The starting design is a nanobody (VHH) against a bacteriocin immunity protein from Lactobacillaceae, and it sits on a mostly helical face of that target.

Target: MSKETDQANVTALLKAISTAFQDPQVQGDADLSALLVKNSKRLSASGDYHKAAADLNQGLRYWGMAHLHGPKVLNDLYQATIDGTRGRAYQRQPTGFDN

Starting nanobody: QVQLVESGGGLVQAGGSLRLSCAASGYGYSNLDMGWFRQAPGKEREGVAAMERLGGTTLYADSVKGRFTISRDKGKNTVYLQMDSLKPEDTATYYCAAWNPDSVLLENAHWGQGTQVTVSS

Numbering runs sequentially along each chain, with no antibody scheme. Every structure and binding effect here is a computer prediction, with nothing measured.

The nanobody's CDR3 lies along target Asn75, Tyr78 and Gln79, with its Val104 reaching in toward target Leu60 and Leu74. CDR2 covers target Arg61, Tyr62 and Met65, and binder Asp33 and Glu52 both form salt bridges to that arginine. Framework residues Phe37, Arg45 and Trp111 gather around target Leu68.

## Step 1: L54I

The predicted outcome of L54I is essentially no change in binding. In CDR2, Leu54 has no stable contact, while isoleucine rests against target Tyr90 in a shifted pose. The added contact brings no clear benefit, so the starting design remains the current lead.

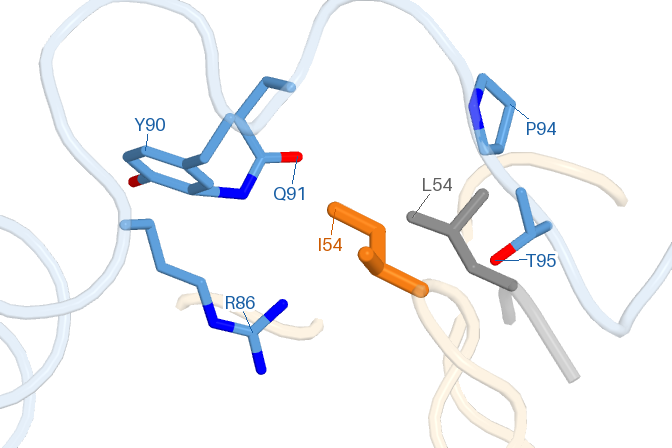
L54I near target Arg86, Tyr90 and Gln91, with the old binder overlaid on the new pose (old side chain gray, new one orange, target residues blue). Throughout, dashed lines are the polar contacts of just the one model drawn; a bond that most other predictions lack is treated as absent in the text.

## Step 2: V104I/L106F

Modelled binding for V104I/L106F is stronger than for the current lead. Ile104 keeps valine's contacts, including the backbone hydrogen bond to target Asn75, and adds target Arg61. Leu106 only grazes the target, whereas Phe106 packs against target Met65 and Leu68, a hydrophobic surface that plausibly suits a broad ring. The pose also shifts, and this step cannot separate the two CDR3 substitutions. Both are carried forward.

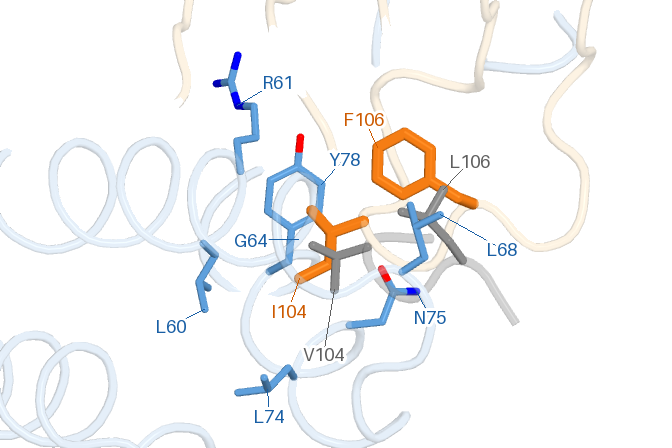
V104I/L106F among target Leu60, Arg61, Leu68, Leu74 and Tyr78.

## Step 3: D102S

With D102S, predicted affinity holds. Both residues hydrogen-bond to target Gln79 through their backbone, which may be why the aspartate side chain is dispensable. Binder Glu52 gains a salt bridge to target Arg92 without any net improvement, and the substitution is not kept.

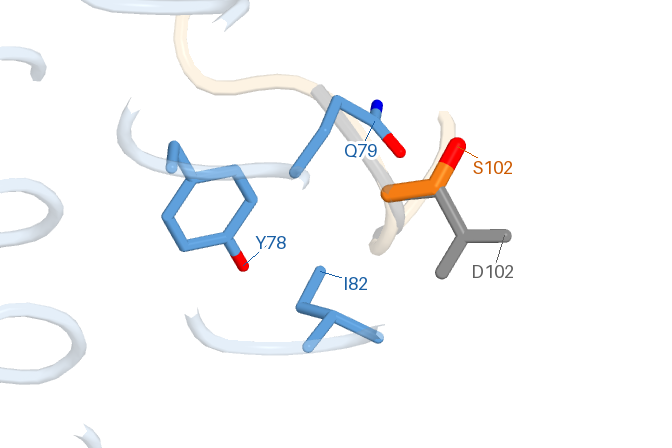
D102S beside target Tyr78, Gln79 and Ile82, with the old binder overlaid on the new pose.

## Step 4: L59A

L59A produces a loss in computed binding. Leu59 in CDR2 spans target Arg61, Tyr62 and Met65, but alanine reaches only the tyrosine, and the pose moves. A methyl group seems too small to cover this patch, so leucine stays.

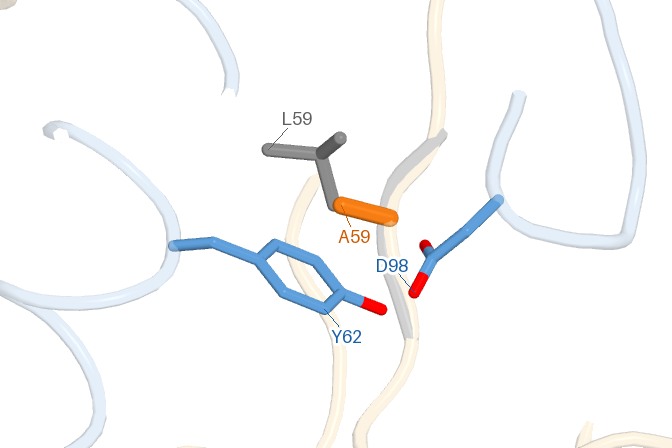
L59A with target Tyr62 and Asp98, the old binder overlaid on the new pose.

## Step 5: P101L/D102N/I104Q

Binding for P101L/D102N/I104Q is predicted to be far weaker than for the current lead. The original CDR3 residues make backbone hydrogen bonds to target Tyr78, Gln79 and Asn75, respectively. The variant cannot be placed reliably, so there are no new contacts to compare. Putting a polar glutamine among the target's leucines could be costly, as could losing proline's rigidity, but neither is tested alone. All three substitutions are dropped.

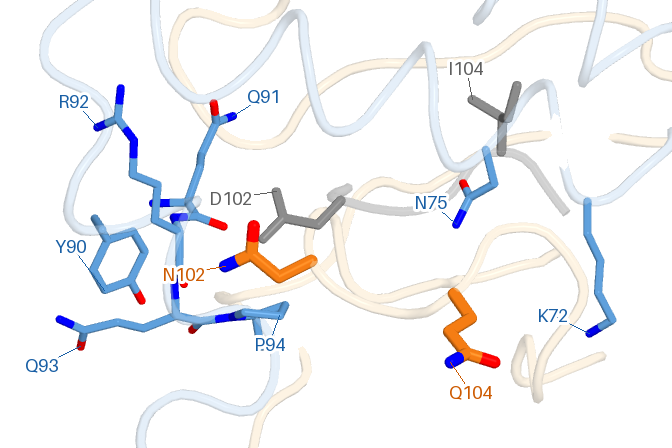
I104Q and D102N overlaid on the earlier design's pose, with target Lys72, Asn75 and Tyr90 through Pro94.

## Step 6: D102R

As a result of D102R, expected affinity increases. Arg102 keeps the backbone hydrogen bond to target Gln79 and adds a salt bridge to target Asp83. It also packs against target Ile82 and Tyr90 and hydrogen-bonds to that tyrosine's backbone. Nearby, binder Pro101 gains packing with the same tyrosine, while Ile104 loses its packing with target Asn75.

Since serine makes no difference here, simply removing the negative charge is probably not enough. Arginine's reach and positive charge are the likelier explanation. This variant becomes the current lead.

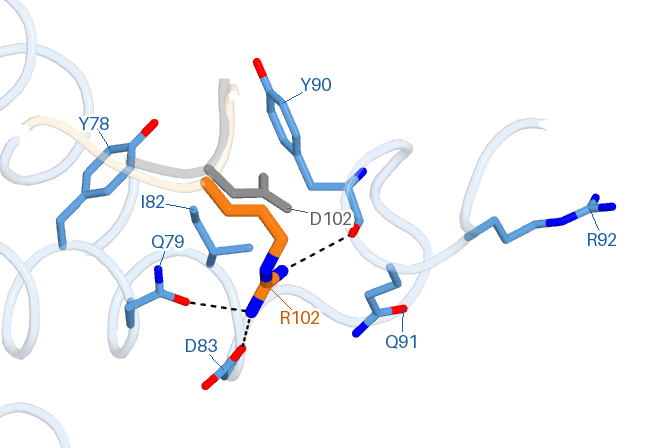
D102R with target Gln79, Ile82, Asp83 and Tyr90.

## Step 7: Y29V/S103Y/L105S

The modelled result of Y29V/S103Y/L105S is weaker engagement. In CDR1, Val29 loses tyrosine's contact with target Phe97. In CDR3, Tyr103 trades serine's hydrogen bond to target Asn75 for glancing contacts, and Ser105 makes a backbone hydrogen bond to that asparagine but gives up leucine's packing. Elsewhere, binder Ile104 regains packing with target Asn75, and Arg102 loses target Ile82. Each substitution removes an interaction, so the blame may be shared, and none is kept.

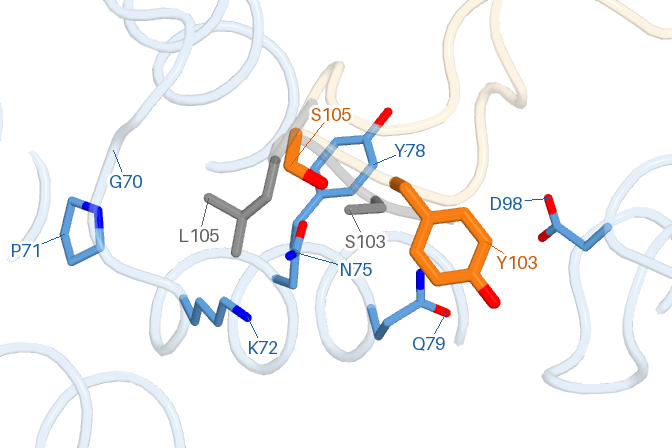
L105S and S103Y near target Gly70, Asn75, Tyr78 and Gln79.

## Step 8: L54I

Predicted binding for L54I, now in a different background, is level with the current lead. Leu54 already touches target Ala89, and isoleucine adds target Tyr90. The pose shifts and binder Phe106 loses target Met65, which may offset the gain. The lead is unchanged.

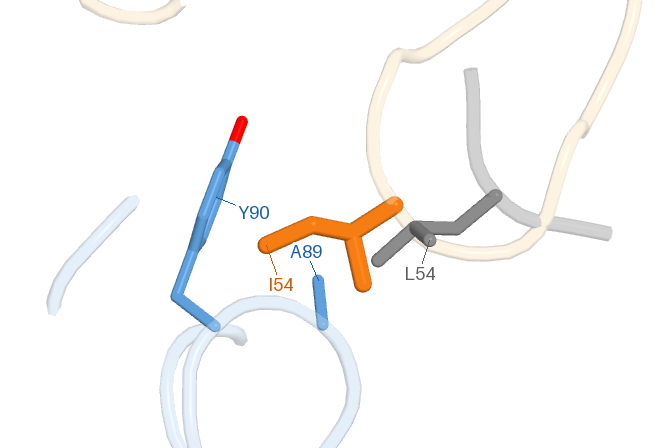
L54I beside target Ala89 and Tyr90.

## Step 9: Y29L

With Y29L, computed affinity holds. The CDR1 contact with target Phe97 disappears and the pose shifts, so that contact seems to contribute little. This suggests that the loss in step 7 comes mainly from its CDR3 substitutions. Tyr29 stays.

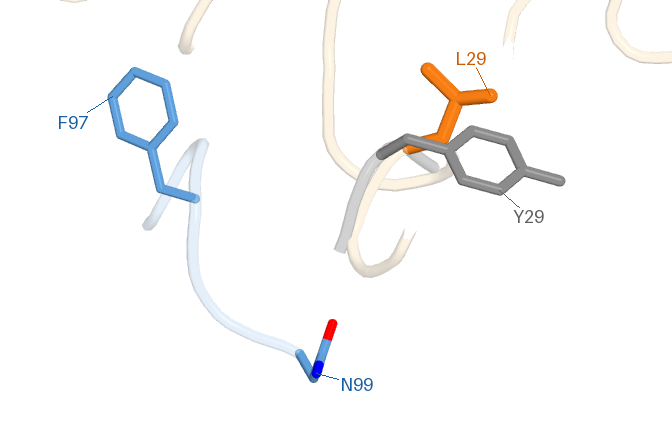
Y29L with target Phe97 and Asn99.

## Step 10: A50V

A50V brings an improvement in predicted binding. Both side chains sit against target Met65 from CDR2, and the larger valine may fill that space more snugly. Elsewhere, binder Arg102 gains packing with target Gln79, and binder Glu107 gains a hydrogen bond to target His69.

There are losses too: binder Leu59 and Phe106 stop packing against target Met65 and Leu68, respectively, and Pro101 loses its backbone hydrogen bond to target Tyr78. This mixed exchange does not clearly explain the gain. Val50 is carried forward.

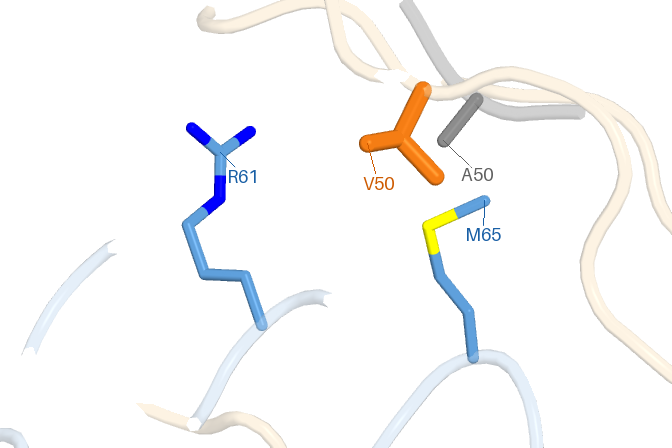
A50V beside target Arg61 and Met65.

## Step 11: R102H

The R102H variant is expected to bind more weakly than the current lead. Histidine still hydrogen-bonds to target Gln79 and packs against it, along with target Tyr90 and Arg92, but the salt bridge to target Asp83 is gone. Packing by a shorter, mostly neutral side chain apparently cannot replace that charge pair. Arg102 stays.

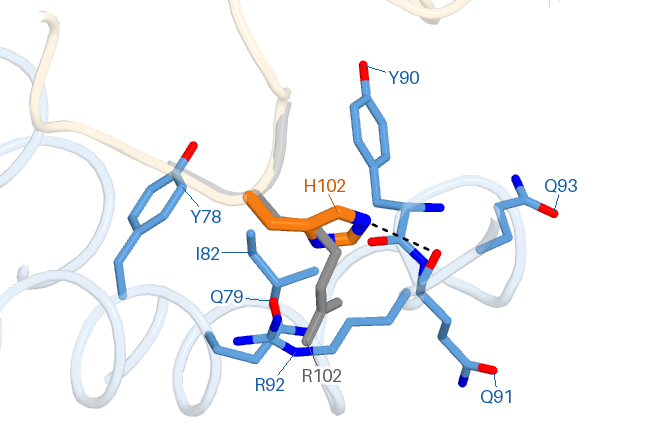
R102H among target Gln79, Ile82, Tyr90 and Arg92.

## Step 12: D33Y/L105N

With D33Y/L105N, predicted affinity falls sharply. By now Asp33 in CDR1 has no stable target contact, and tyrosine finds none either. Leu105 packs against target Gly70, Lys72 and Asn75, whereas asparagine only brushes the surface. The pose shifts, and binder Phe106 regains target Leu68. Lost packing at 105 is the visible suspect, though a bulky Tyr33 could act indirectly. Neither substitution is kept.

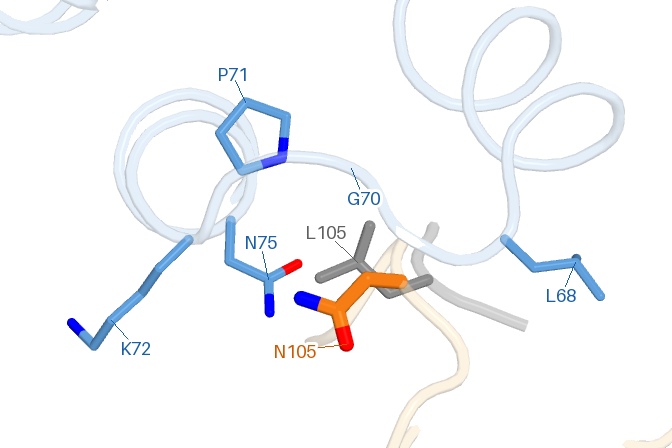
L105N near target Leu68, Gly70, Lys72 and Asn75.

## Step 13: L54I/G55S/E107D

The computed outcome of L54I/G55S/E107D is better engagement. In CDR2, Ile54 firms up a marginal contact with target Tyr90, which Ser55 also grazes. Asp107 keeps glutamate's hydrogen bond and packing with target His69. Binder Leu105 now reaches that histidine too, and Phe106 gains both packing and a backbone-to-backbone hydrogen bond with target Leu68.

The shorter acid may draw CDR3 closer to this target loop. That remains an inference, although two neutral results for L54I argue against isoleucine as the sole cause. All three join the current lead.

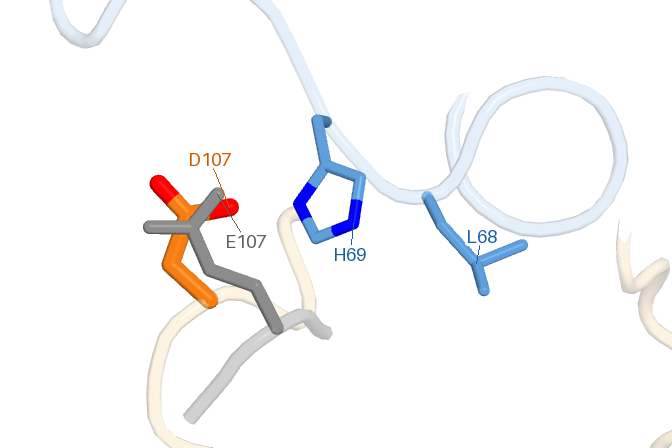
E107D beside target Leu68 and His69.

## Step 14: I104V

Modelled binding for I104V, a return to the starting residue, is stronger than for the current lead. Valine retains packing with target Leu60, Arg61 and Tyr78 and adds target Leu74. Its backbone hydrogen bond to target Asn75 persists, and neighbouring Leu105 gains one too. The smaller side chain may let the loop seat better. This hints that Phe106 drives the gain in step 2, though the backgrounds differ. Val104 is kept.

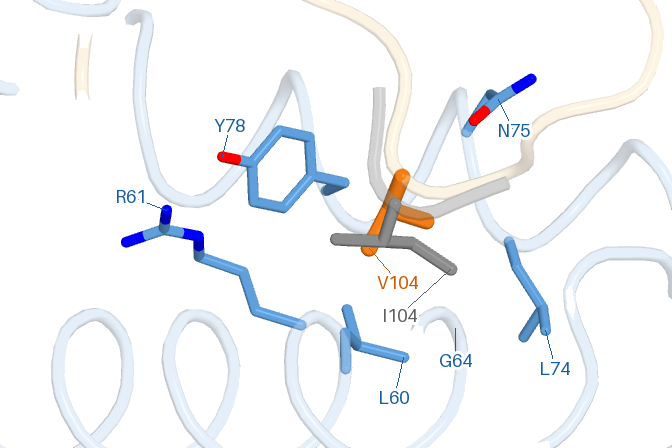
I104V among target Leu60, Arg61, Leu74, Asn75 and Tyr78.

## Step 15: L105D

As a result of L105D, predicted affinity decreases. Aspartate forms a salt bridge to target Lys72 and a hydrogen bond to target Asn75, but gives up leucine's packing across target His69, Gly70 and Asn75. Binder Phe106 and Asp107 also lose packing with target Gly64 and His69, respectively. The new charge pair probably cannot repay the lost packing and the cost of desolvating a carboxylate. Leu105 stays.

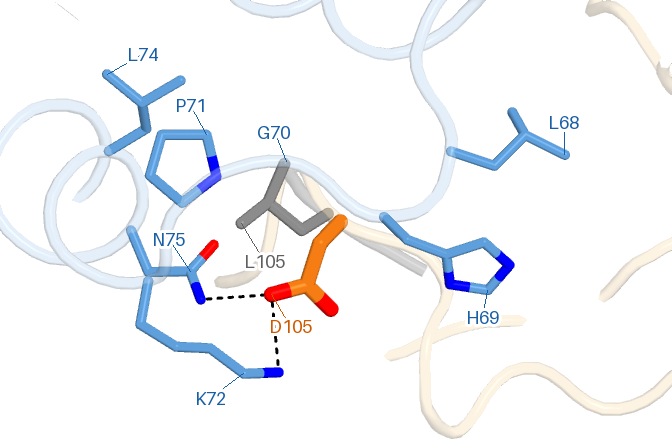
L105D with target His69, Gly70, Lys72 and Asn75.

## Step 16: D33F/F106L/D107P

D33F/F106L/D107P causes a large loss in predicted binding. In the current lead, Phe106 and Asp107 hold target Leu68 and His69, while Asp33 has no stable contact. The variant yields no trustworthy pose, so any explanation is tentative. Proline removes a hydrogen-bonding side chain and constrains the backbone, and leucine offers less surface than phenylalanine. As in step 12, an aromatic residue at 33 may also contribute. None is kept.

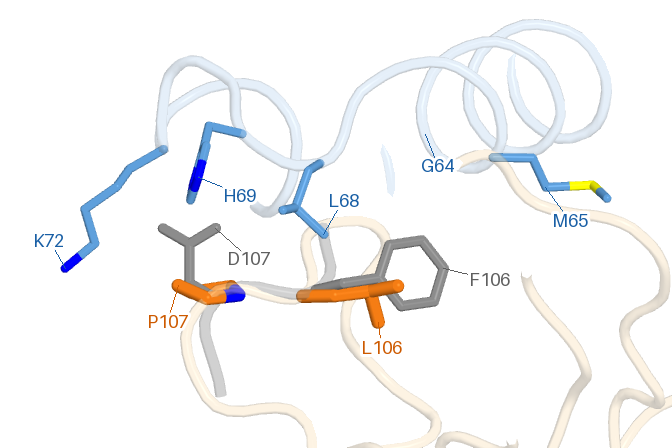
F106L and D107P with target Gly64, Met65, Leu68 and His69.

## The final design and what the target wants

The best design is the one from step 14, which carries A50V/L54I/G55S/D102R/L106F/E107D. Its interface is confidently modelled, and it is predicted to bind far better than the start.

Final nanobody: QVQLVESGGGLVQAGGSLRLSCAASGYGYSNLDMGWFRQAPGKEREGVAVMERISGTTLYADSVKGRFTISRDKGKNTVYLQMDSLKPEDTATYYCAAWNPRSVLFDNAHWGQGTQVTVSS

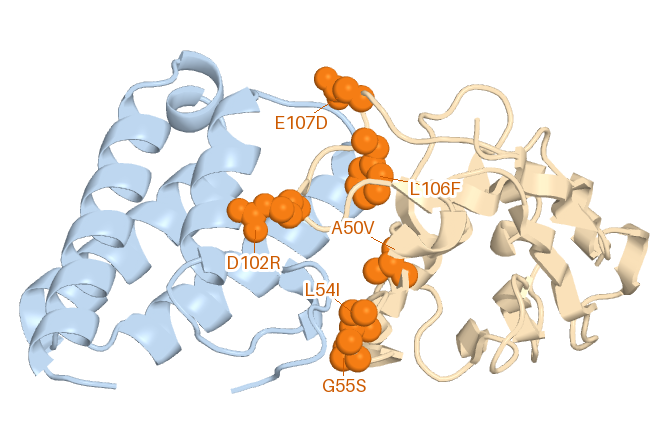
The final complex, with the target pale blue, the binder pale orange and side chains that differ from the start as orange spheres.

The predictions favor an interface carried largely by CDR3. Its clearest preferences are arginine at 102 to reach target Asp83, a compact valine at 104 against target Leu60, Leu74 and Tyr78, and hydrophobic leucine at 105. Ser103 hydrogen-bonding to target Asn75, Phe106 on target Leu68 and Asp107 on target His69 also belong to the favored arrangement, though none is tested alone.

In CDR2, the predictions favor valine at 50 against target Met65 and leucine at 59 over target Arg61 and Tyr62. Binder Glu52 pairs with that arginine and the framework surrounds target Leu68, although these binder residues are never varied. Leucine and isoleucine look interchangeable at binder position 54, as do tyrosine and leucine at 29.

The changes to avoid in the binder are trimming Leu59 to alanine, giving up the charge at 102, and making 105 polar, even for a salt bridge. Glutamine at 104, proline at 107 and aromatics at 33 also deserve caution, although they appear only in combinations, each with a large predicted loss.